# Designing a helical minibinder against FliE

The surface of FliE covered by this binder is largely helical, with nonpolar side chains lying among charged ones. The target is the flagellar hook-basal body complex protein FliE from Bacillota, and the binder is an 80-residue miniprotein that lays two helices against it. All structures and outcomes described here are computed predictions, plausible but untested by experiment.

Target sequence: MEIKTIGAENLLSPWDKEVENTVKEGKRQFSEILNNALDNVNRLQLESDEYRNLLITGEIDNLHDVTIAQEKANIALQLTLSIRNKILEAYREIMRMQI

Starting binder sequence: MSDKEVLEWAAEVVKGAISLTETMQGKALTKKAKALKLKDSKEKKDKVDLYNSSFDHLQGIKNDLEDILEGIEEDLAKEN

This is the structural model for those sequences.
């Protein structure tokens, strides 16, 4: 096969640079969204722990309130993971465009 | 945090993800527009097909995120 590998050098066109910038910018924005979401999950988990401690000390006597706080933390976690998975799918499409 | 505050937080996170997805779709359209200016070739056709495919997949991701947001907003309306 006598075919040149000319395409390798031509793949560094301005287009490739623009795609690389898009991936870099999107990665930063994704990290900001994910970090903010994870901070709020942590806060809801701490609230759940506080309600559990109040139940243990007898300051509240309603197990239902503890269960509600735990459910809020679980819902927030599941939403965060679902959003994370969708954003990762979007990154995969951006990476495909670099080829 | 109240139930309303959790829903408002979730809506803001999803809106951010939708905005990011739309930005990526815009980049795909820009890449497609540049590819269409190339001389007709297999390389041109392959690039245009790739960018169309990526745009369509991103649209599916956006639609899924919009469905999640619609559900959150329905629940917020019930809290009012």
């Amino acid at each position: 096969m006598e075919i040149k590998t000319i395409g390798a050098e031509n793949l560094l066109s301005p287009w490739d640079k623009e795609v690389e910038n898009t991936v870099k910018e999107g990665k930063r924005q994704f990290s900001e969204i994910l970090n903010n979401a994870l901070d709020n999950v942590n806060r809801l988990q701490l609230e759940s722990d506080e309600y559990r401690n109040l139940l243990i000390t007898g300051e509240i006597d309603n197990l239902h309130d503890v269960t509600i706080a735990q459910e809020k933390a679980n819902i927030a976690l599941q939403l965060t993971l679902s959003i994370r998975n969708k954003i990762l799918e979007a990154y995969r499409e951006i990476m495909r465009m670099q080829i | 945090m109240s139930d309303k505050e959790v829903l408002e937080w979730a809506a803001e996170v999803v809106k951010g993800a939708i905005s990011l997805t739309e930005t990526m779709q815009g980049k795909a359209l820009t890449k497609k527009a540049k590819a269409l200016k190339l001389k007709d070739s297999k390389e041109k056709k392959d690039k245009v097909d790739l960018y169309n495919s990526s745009f369509d997949h991103l649209q599916g991701i956006k639609n899924d995120l919009e469905d999640i947001l619609e559900g959150i907003e329905e629940d917020l309306a019930k809290e009012n």

Each variant is made from the baseline, the best design so far, and compared with it. Edits always refer to binder positions, and they carry forward only when a variant becomes the new baseline.

## Contacts along both binder helices

Can L20→H together with S54→N be regarded as beneficial for engaging the target? No, the pair is predicted to be detrimental. In the baseline, L20 on binder helix 1 rests against target Q29 and F30, while S54 on helix 2 hydrogen-bonds to target E93 and touches M97. The variant cannot be placed reliably on FliE. A polar histidine may suit the target's phenylalanine less well than leucine does, but either edit could be responsible.

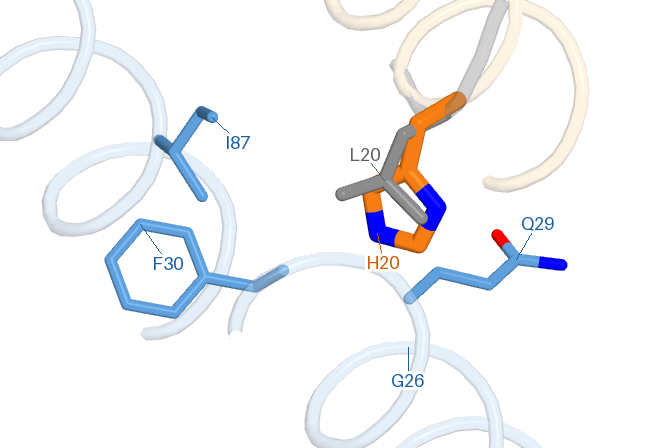
L20→H overlaid on the baseline pose near target G26, Q29, F30 and I87, with the old side chain gray, the new one orange and target residues blue. These views use one predicted model apiece and draw its polar contacts as dashes; the text counts only contacts that most of the models share.

How does D64→F affect the binder's recognition of the target? Predicted recognition suffers. D64, on helix 2, lies against target K86 and forms a salt bridge with it. Phenylalanine cannot pair with that positive charge, which is a likely cause, although the variant's pose is too uncertain to show where the ring goes.

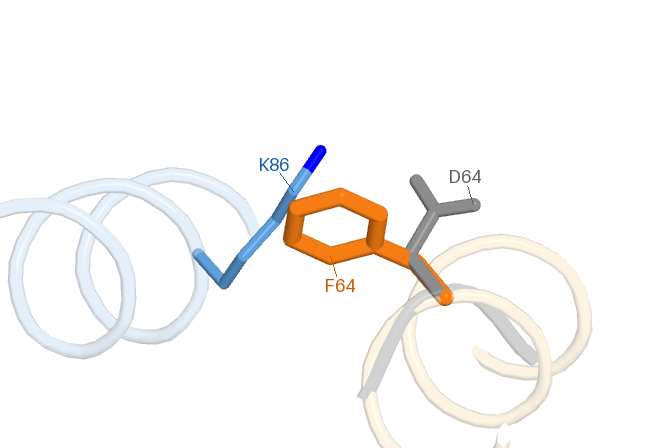
D64→F overlaid on the baseline pose beside target K86.

Plainly put, does V6→K with S53→T help or harm binding? It harms predicted binding. V6 on helix 1 meets target L44, and S53 on helix 2 hydrogen-bonds to target R96. Lysine would bring charge to a nonpolar contact, and threonine's extra methyl could disturb the hydrogen bond. With both edits made together and no dependable pose, neither explanation can be singled out.

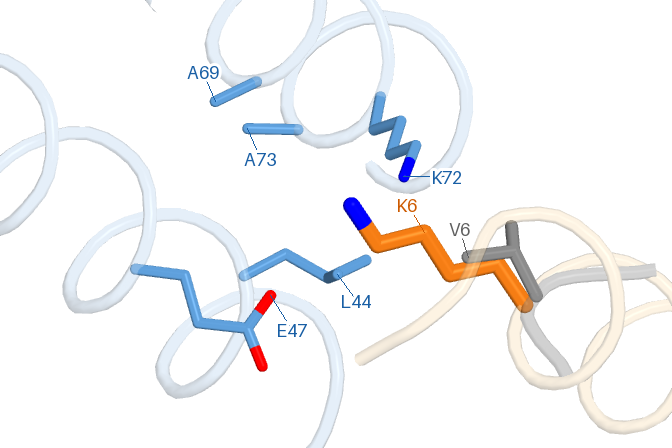
V6→K overlaid on the baseline pose near target L44, E47 and K72.

Does K47→A make the binder stick better? No, modelled binding gets worse, and the starting design remains the baseline. K47 sits on helix 2 without any consistent contact with FliE, and the alanine variant has no well-defined bound arrangement. The contacts do not explain this result.

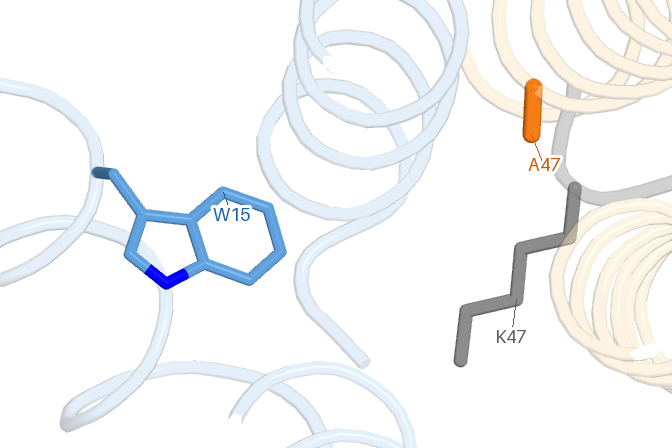
K47→A, shown with target W15.

Is binding lost with L50→I? No, it is predicted to be preserved, and the baseline stays. L50 on helix 2 leans on target R96, whereas isoleucine meets target M97. Elsewhere, binder T30 comes into contact with target W15. The two similarly sized nonpolar side chains appear to trade one contact for another of comparable worth.

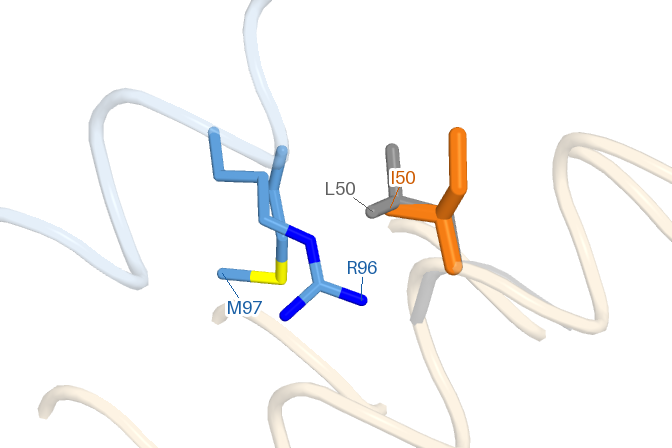
L50→I near target R96 and M97, with the baseline binder overlaid on the variant's pose.

## The face of helix 1

How does T21→V with T30→H rate: helpful, harmful or neutral? It helps greatly in the prediction, and both edits enter the baseline. Neither threonine on helix 1 keeps a steady contact with FliE. The new V21 only grazes target I87 and A90, but H30 settles against target W15, D16 and V19 and hydrogen-bonds to D16. Binder M1, V6 and V13 also gain contacts with target N40, K72 and I33, respectively.

Histidine offers a flat ring for packing and nitrogens for hydrogen bonding, which plausibly suits this aromatic and acidic patch. Still, the gain belongs to the pair, since neither edit is made alone.

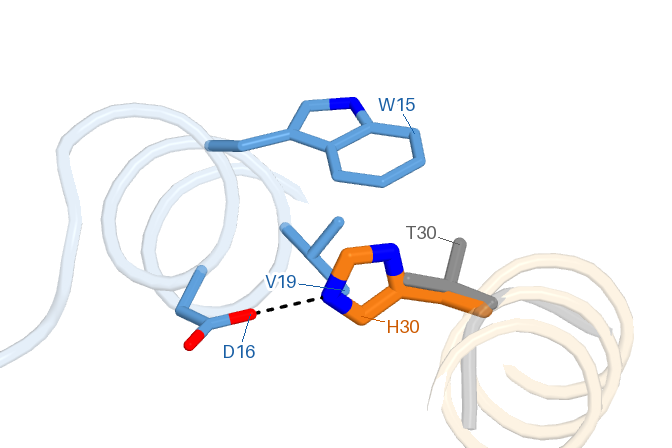
T30→H near target W15, D16 and V19, with the preceding binder overlaid on the variant's pose.

Can G16→S be counted as beneficial for engagement? Yes, it is predicted to be beneficial, and it is carried forward. G16, midway along helix 1, only brushes target F30 and I33. Serine packs against I33, as binder E12 now does too, although binder S53 and S54 lose hydrogen bonds to target R96. Replacing flexible glycine with a residue that has a small side chain probably steadies the helix and fills a little space.

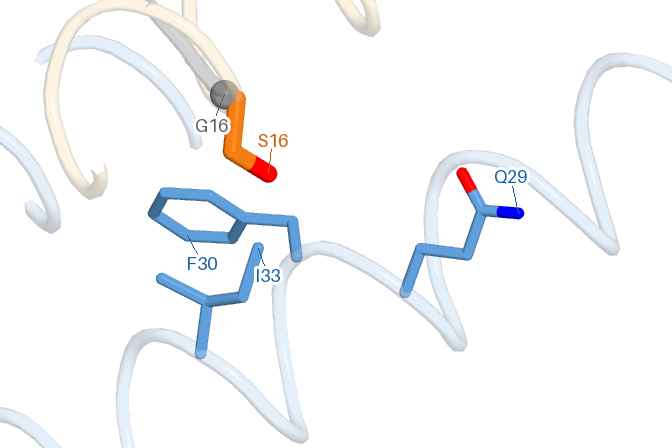
G16→S beside target Q29, F30 and I33.

What does L20→F do to recognition of FliE? Modelled recognition suffers badly. In this baseline, binder L20 nestles among target G26, K27, F30 and I87, whereas phenylalanine keeps only G26. Binder S53 regains its hydrogen bond to target R96, but binder M1 loses its hold on target N40, L44 and E47. The rigid ring seems to fit the site poorly and may shift the helix.

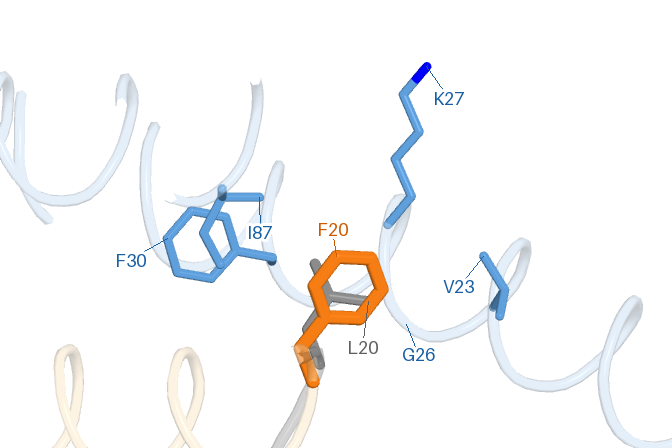
L20→F among target G26, K27, F30 and I87.

Does V21→D help or harm binding? Neither, really, according to the prediction, so valine stays. V21 makes glancing contact with target I87 and A90, and aspartate just skims A90. Tolerance of a charge suggests that this position lies at the margin of the interface. It also points, indirectly, to H30 as the main contributor to the earlier paired gain.

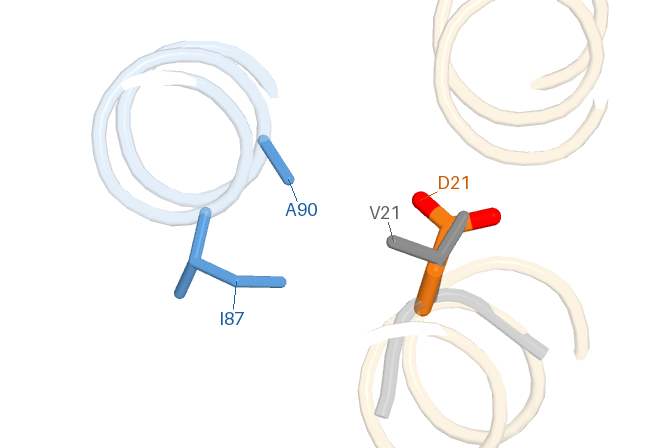
V21→D near target I87 and A90.

Would L20→A with K27→L make the binder stick better? No, computed binding becomes much worse. Alanine retains only target F30 from leucine's site. Binder K27 touches target V19 and V23 and forms a salt bridge with E20. Leucine there keeps the packing and adds target T22 and I99, but gives up the charge pair.

Contacts also shift elsewhere, with gains at binder K31 and S53 and losses at M1 and W9. An underfilled site at position 20, the missing salt bridge or both could account for the drop.

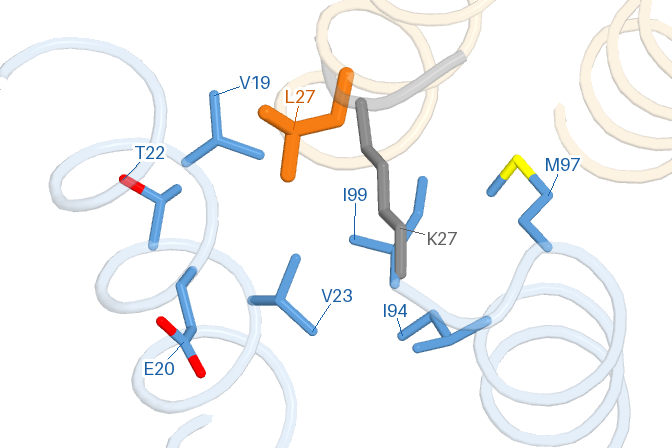
Binder K27→L among target V19, E20, T22, V23 and I99.

## Against FliE's C-terminal helix and the F30 patch

Is binding lost with M24→L and L50→K together? Yes, predicted binding declines. M24 on helix 1 reaches target A90, Y91 and I94, and leucine exchanges Y91 for target V23. On helix 2, K50 touches target M97 in place of R96, while binder S53 and S54 gain hydrogen bonds to R96. A positive lysine near that arginine may be unfavorable, but this variant cannot separate the edits.

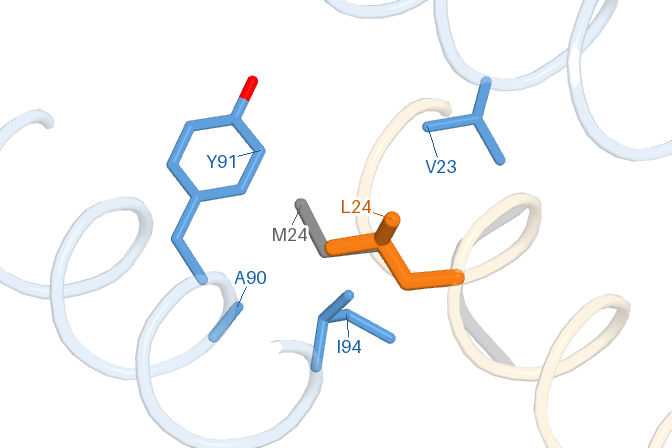
M24→L among target V23, A90, Y91 and I94.

Is V13→L helpful, harmful or neutral? It is predicted to help, and it joins the baseline. V13 on helix 1 touches target I33 and I83. Leucine keeps both and extends to target F30, L34 and T80. Its extra reach appears to fill a largely nonpolar hollow between the target's helices that valine leaves partly empty.

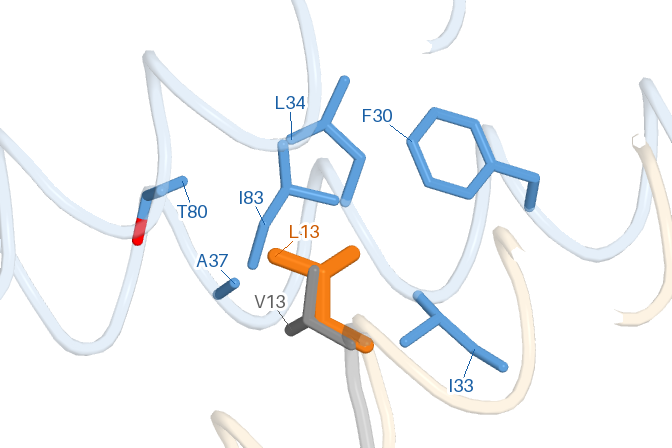
V13→L among target F30, I33, L34, T80 and I83.

Can H57→S be regarded as beneficial for engaging FliE? No, it is inconsequential in the prediction, and histidine stays. H57 on helix 2 both packs against and hydrogen-bonds to target E89 and E93, while serine merely touches E93. Those hydrogen bonds may bring little net benefit, perhaps because water can satisfy the glutamates equally well.

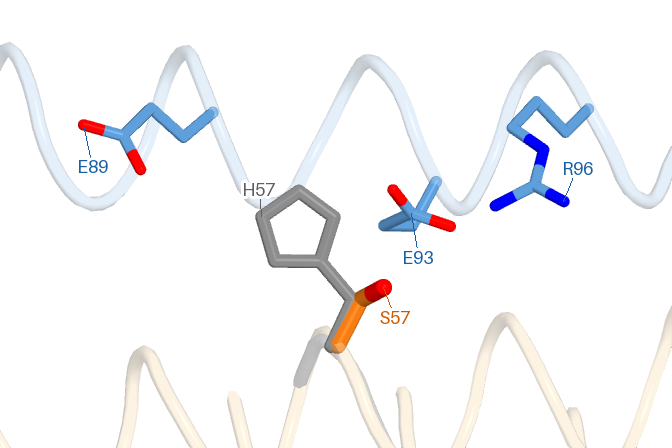
H57→S near target E89, E93 and R96.

What effect does A17→I have on recognition? Recognition is expected to suffer severely. A17 on helix 1 fits against target F30 and I87. Isoleucine keeps I87 and reaches I33 and I83, but loses F30. Binder L13 and L20 pick up contacts, while binder M1 parts from target N40, R43 and E47. A bulky branched side chain probably wedges apart helices that alanine allows to lie close.

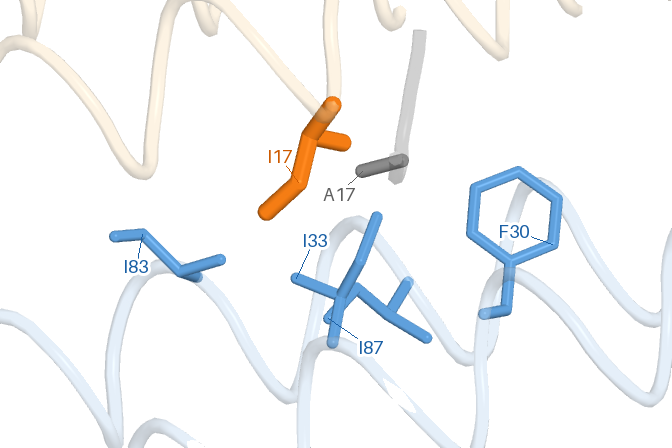
A17→I among target F30, I33, I83 and I87.

In plain terms, does L20→V help or harm? It harms predicted binding greatly. Valine still meets target G26, F30 and I87 but no longer reaches target K27. Binder S16 also loses target F30, and binder H30 loses target V19. Taken with the histidine, phenylalanine and alanine variants, this suggests that the site needs leucine's particular length and shape as well as its nonpolar character.

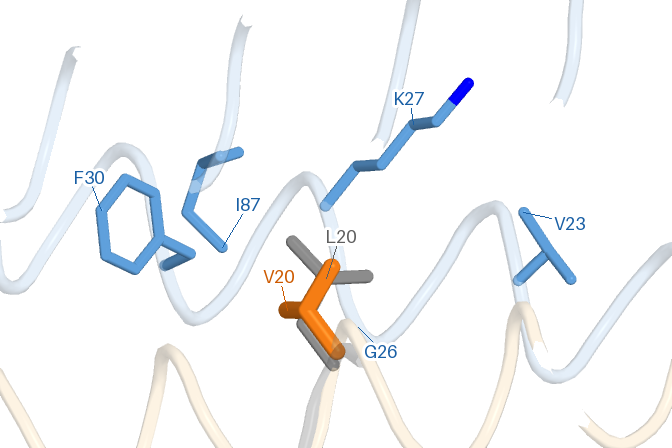
L20→V among target G26, K27, F30 and I87.

Does S16→A make the binder hold on better? No, modelled binding stays roughly where it is, and serine is kept. Both side chains rest against target F30 in this background. The hydroxyl therefore seems dispensable, and the earlier gain at this position probably comes from having a small side chain where glycine has none.

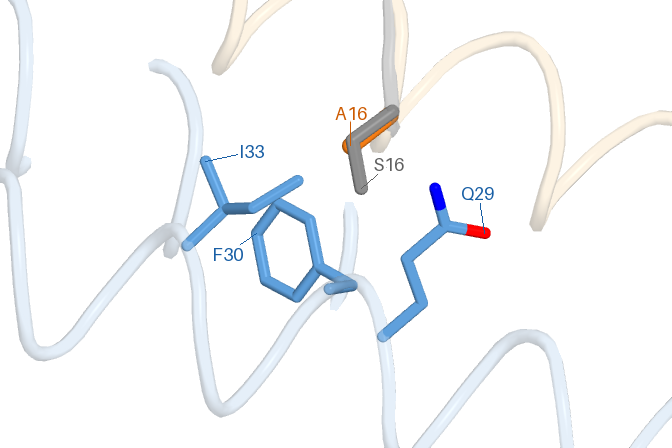
S16→A beside target Q29, F30 and I33.

## Around target R96 and M97

Is any binding lost with L50→Y? No, it is preserved in the model, and the baseline is unchanged. Tyrosine keeps leucine's contact with target R96 and adds a hydrogen bond to that residue's backbone. Binder K27 also gains packing against target E20 and I94. Since isoleucine is tolerated too, position 50 appears to accept varied uncharged side chains without rewarding added contact.

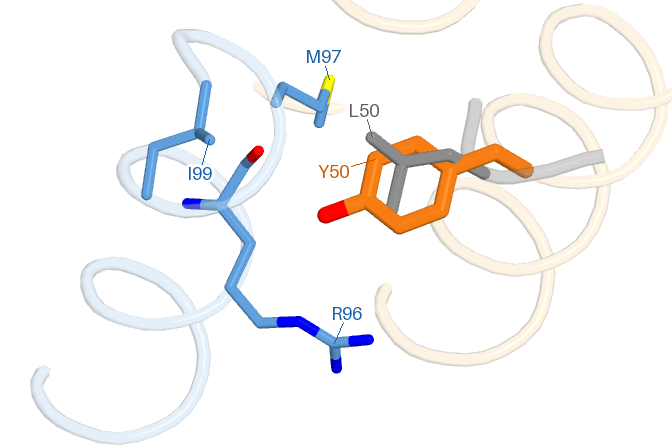
L50→Y near target R96, M97 and I99.

How does M24→L with S54→A rate: helpful, harmful or neutral? It is predicted to be neutral, and neither edit is kept. L24 again trades target Y91 for V23, while A54 keeps target M97 but loses the hydrogen bond to E93. Binder K27 gains target I94, and binder M1, S16 and L50 shed some packing. Because M24→L is tolerated here, L50→K is the likelier cause of the earlier decline, though the different baselines and partner edits leave that uncertain.

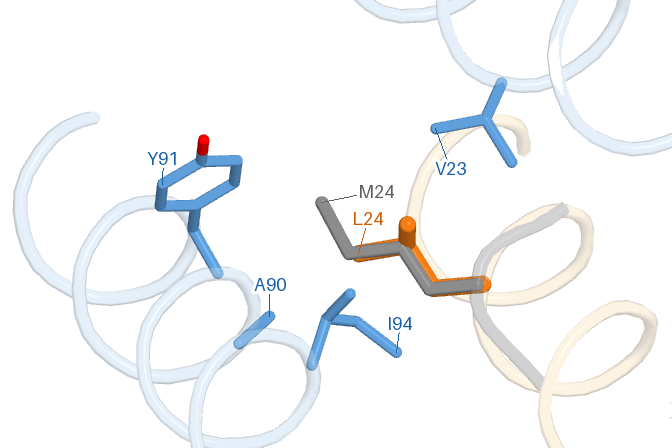
M24→L, shown with target V23, A90, Y91 and I94.

## The whole interface

The best design overall carries V13→L, G16→S, T21→V and T30→H. It is predicted to bind far better than the starting design, and its interface is modelled with confidence.

Final binder sequence: MSDKEVLEWAAELVKSAISLVETMQGKALHKKAKALKLKDSKEKKDKVDLYNSSFDHLQGIKNDLEDILEGIEEDLAKEN

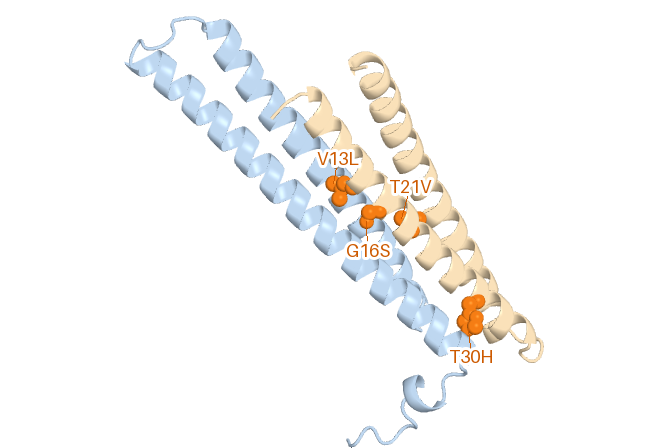
The final complex, with FliE pale blue, the binder pale orange and the side chains that differ from the start as orange spheres.

The predictions favor a closely fitted nonpolar face on helix 1, set against target F30, I33, I83 and I87. They prefer leucine at binder position 13 to reach between the target's helices, serine or alanine over glycine at 16, a small alanine at 17, and leucine at 20. Further along, they favor histidine at 30 against target W15, D16 and V19, although it is introduced only alongside valine at 21.

Around this core, the predictions support keeping binder D64 paired with target K86, and binder K47 for reasons the contacts do not reveal. Paired edits give weaker support for a nonpolar V6 against target L44 and for the salt bridge from binder K27 to target E20. Binder positions 21, 50 and 57 look more permissive, as do 24 and 54 when changed together to leucine and alanine. The changes to avoid, on this computed evidence, are added bulk at 17, a larger or smaller side chain at 20, loss of the acid at 64 and, more tentatively, lysine at 6 or 50.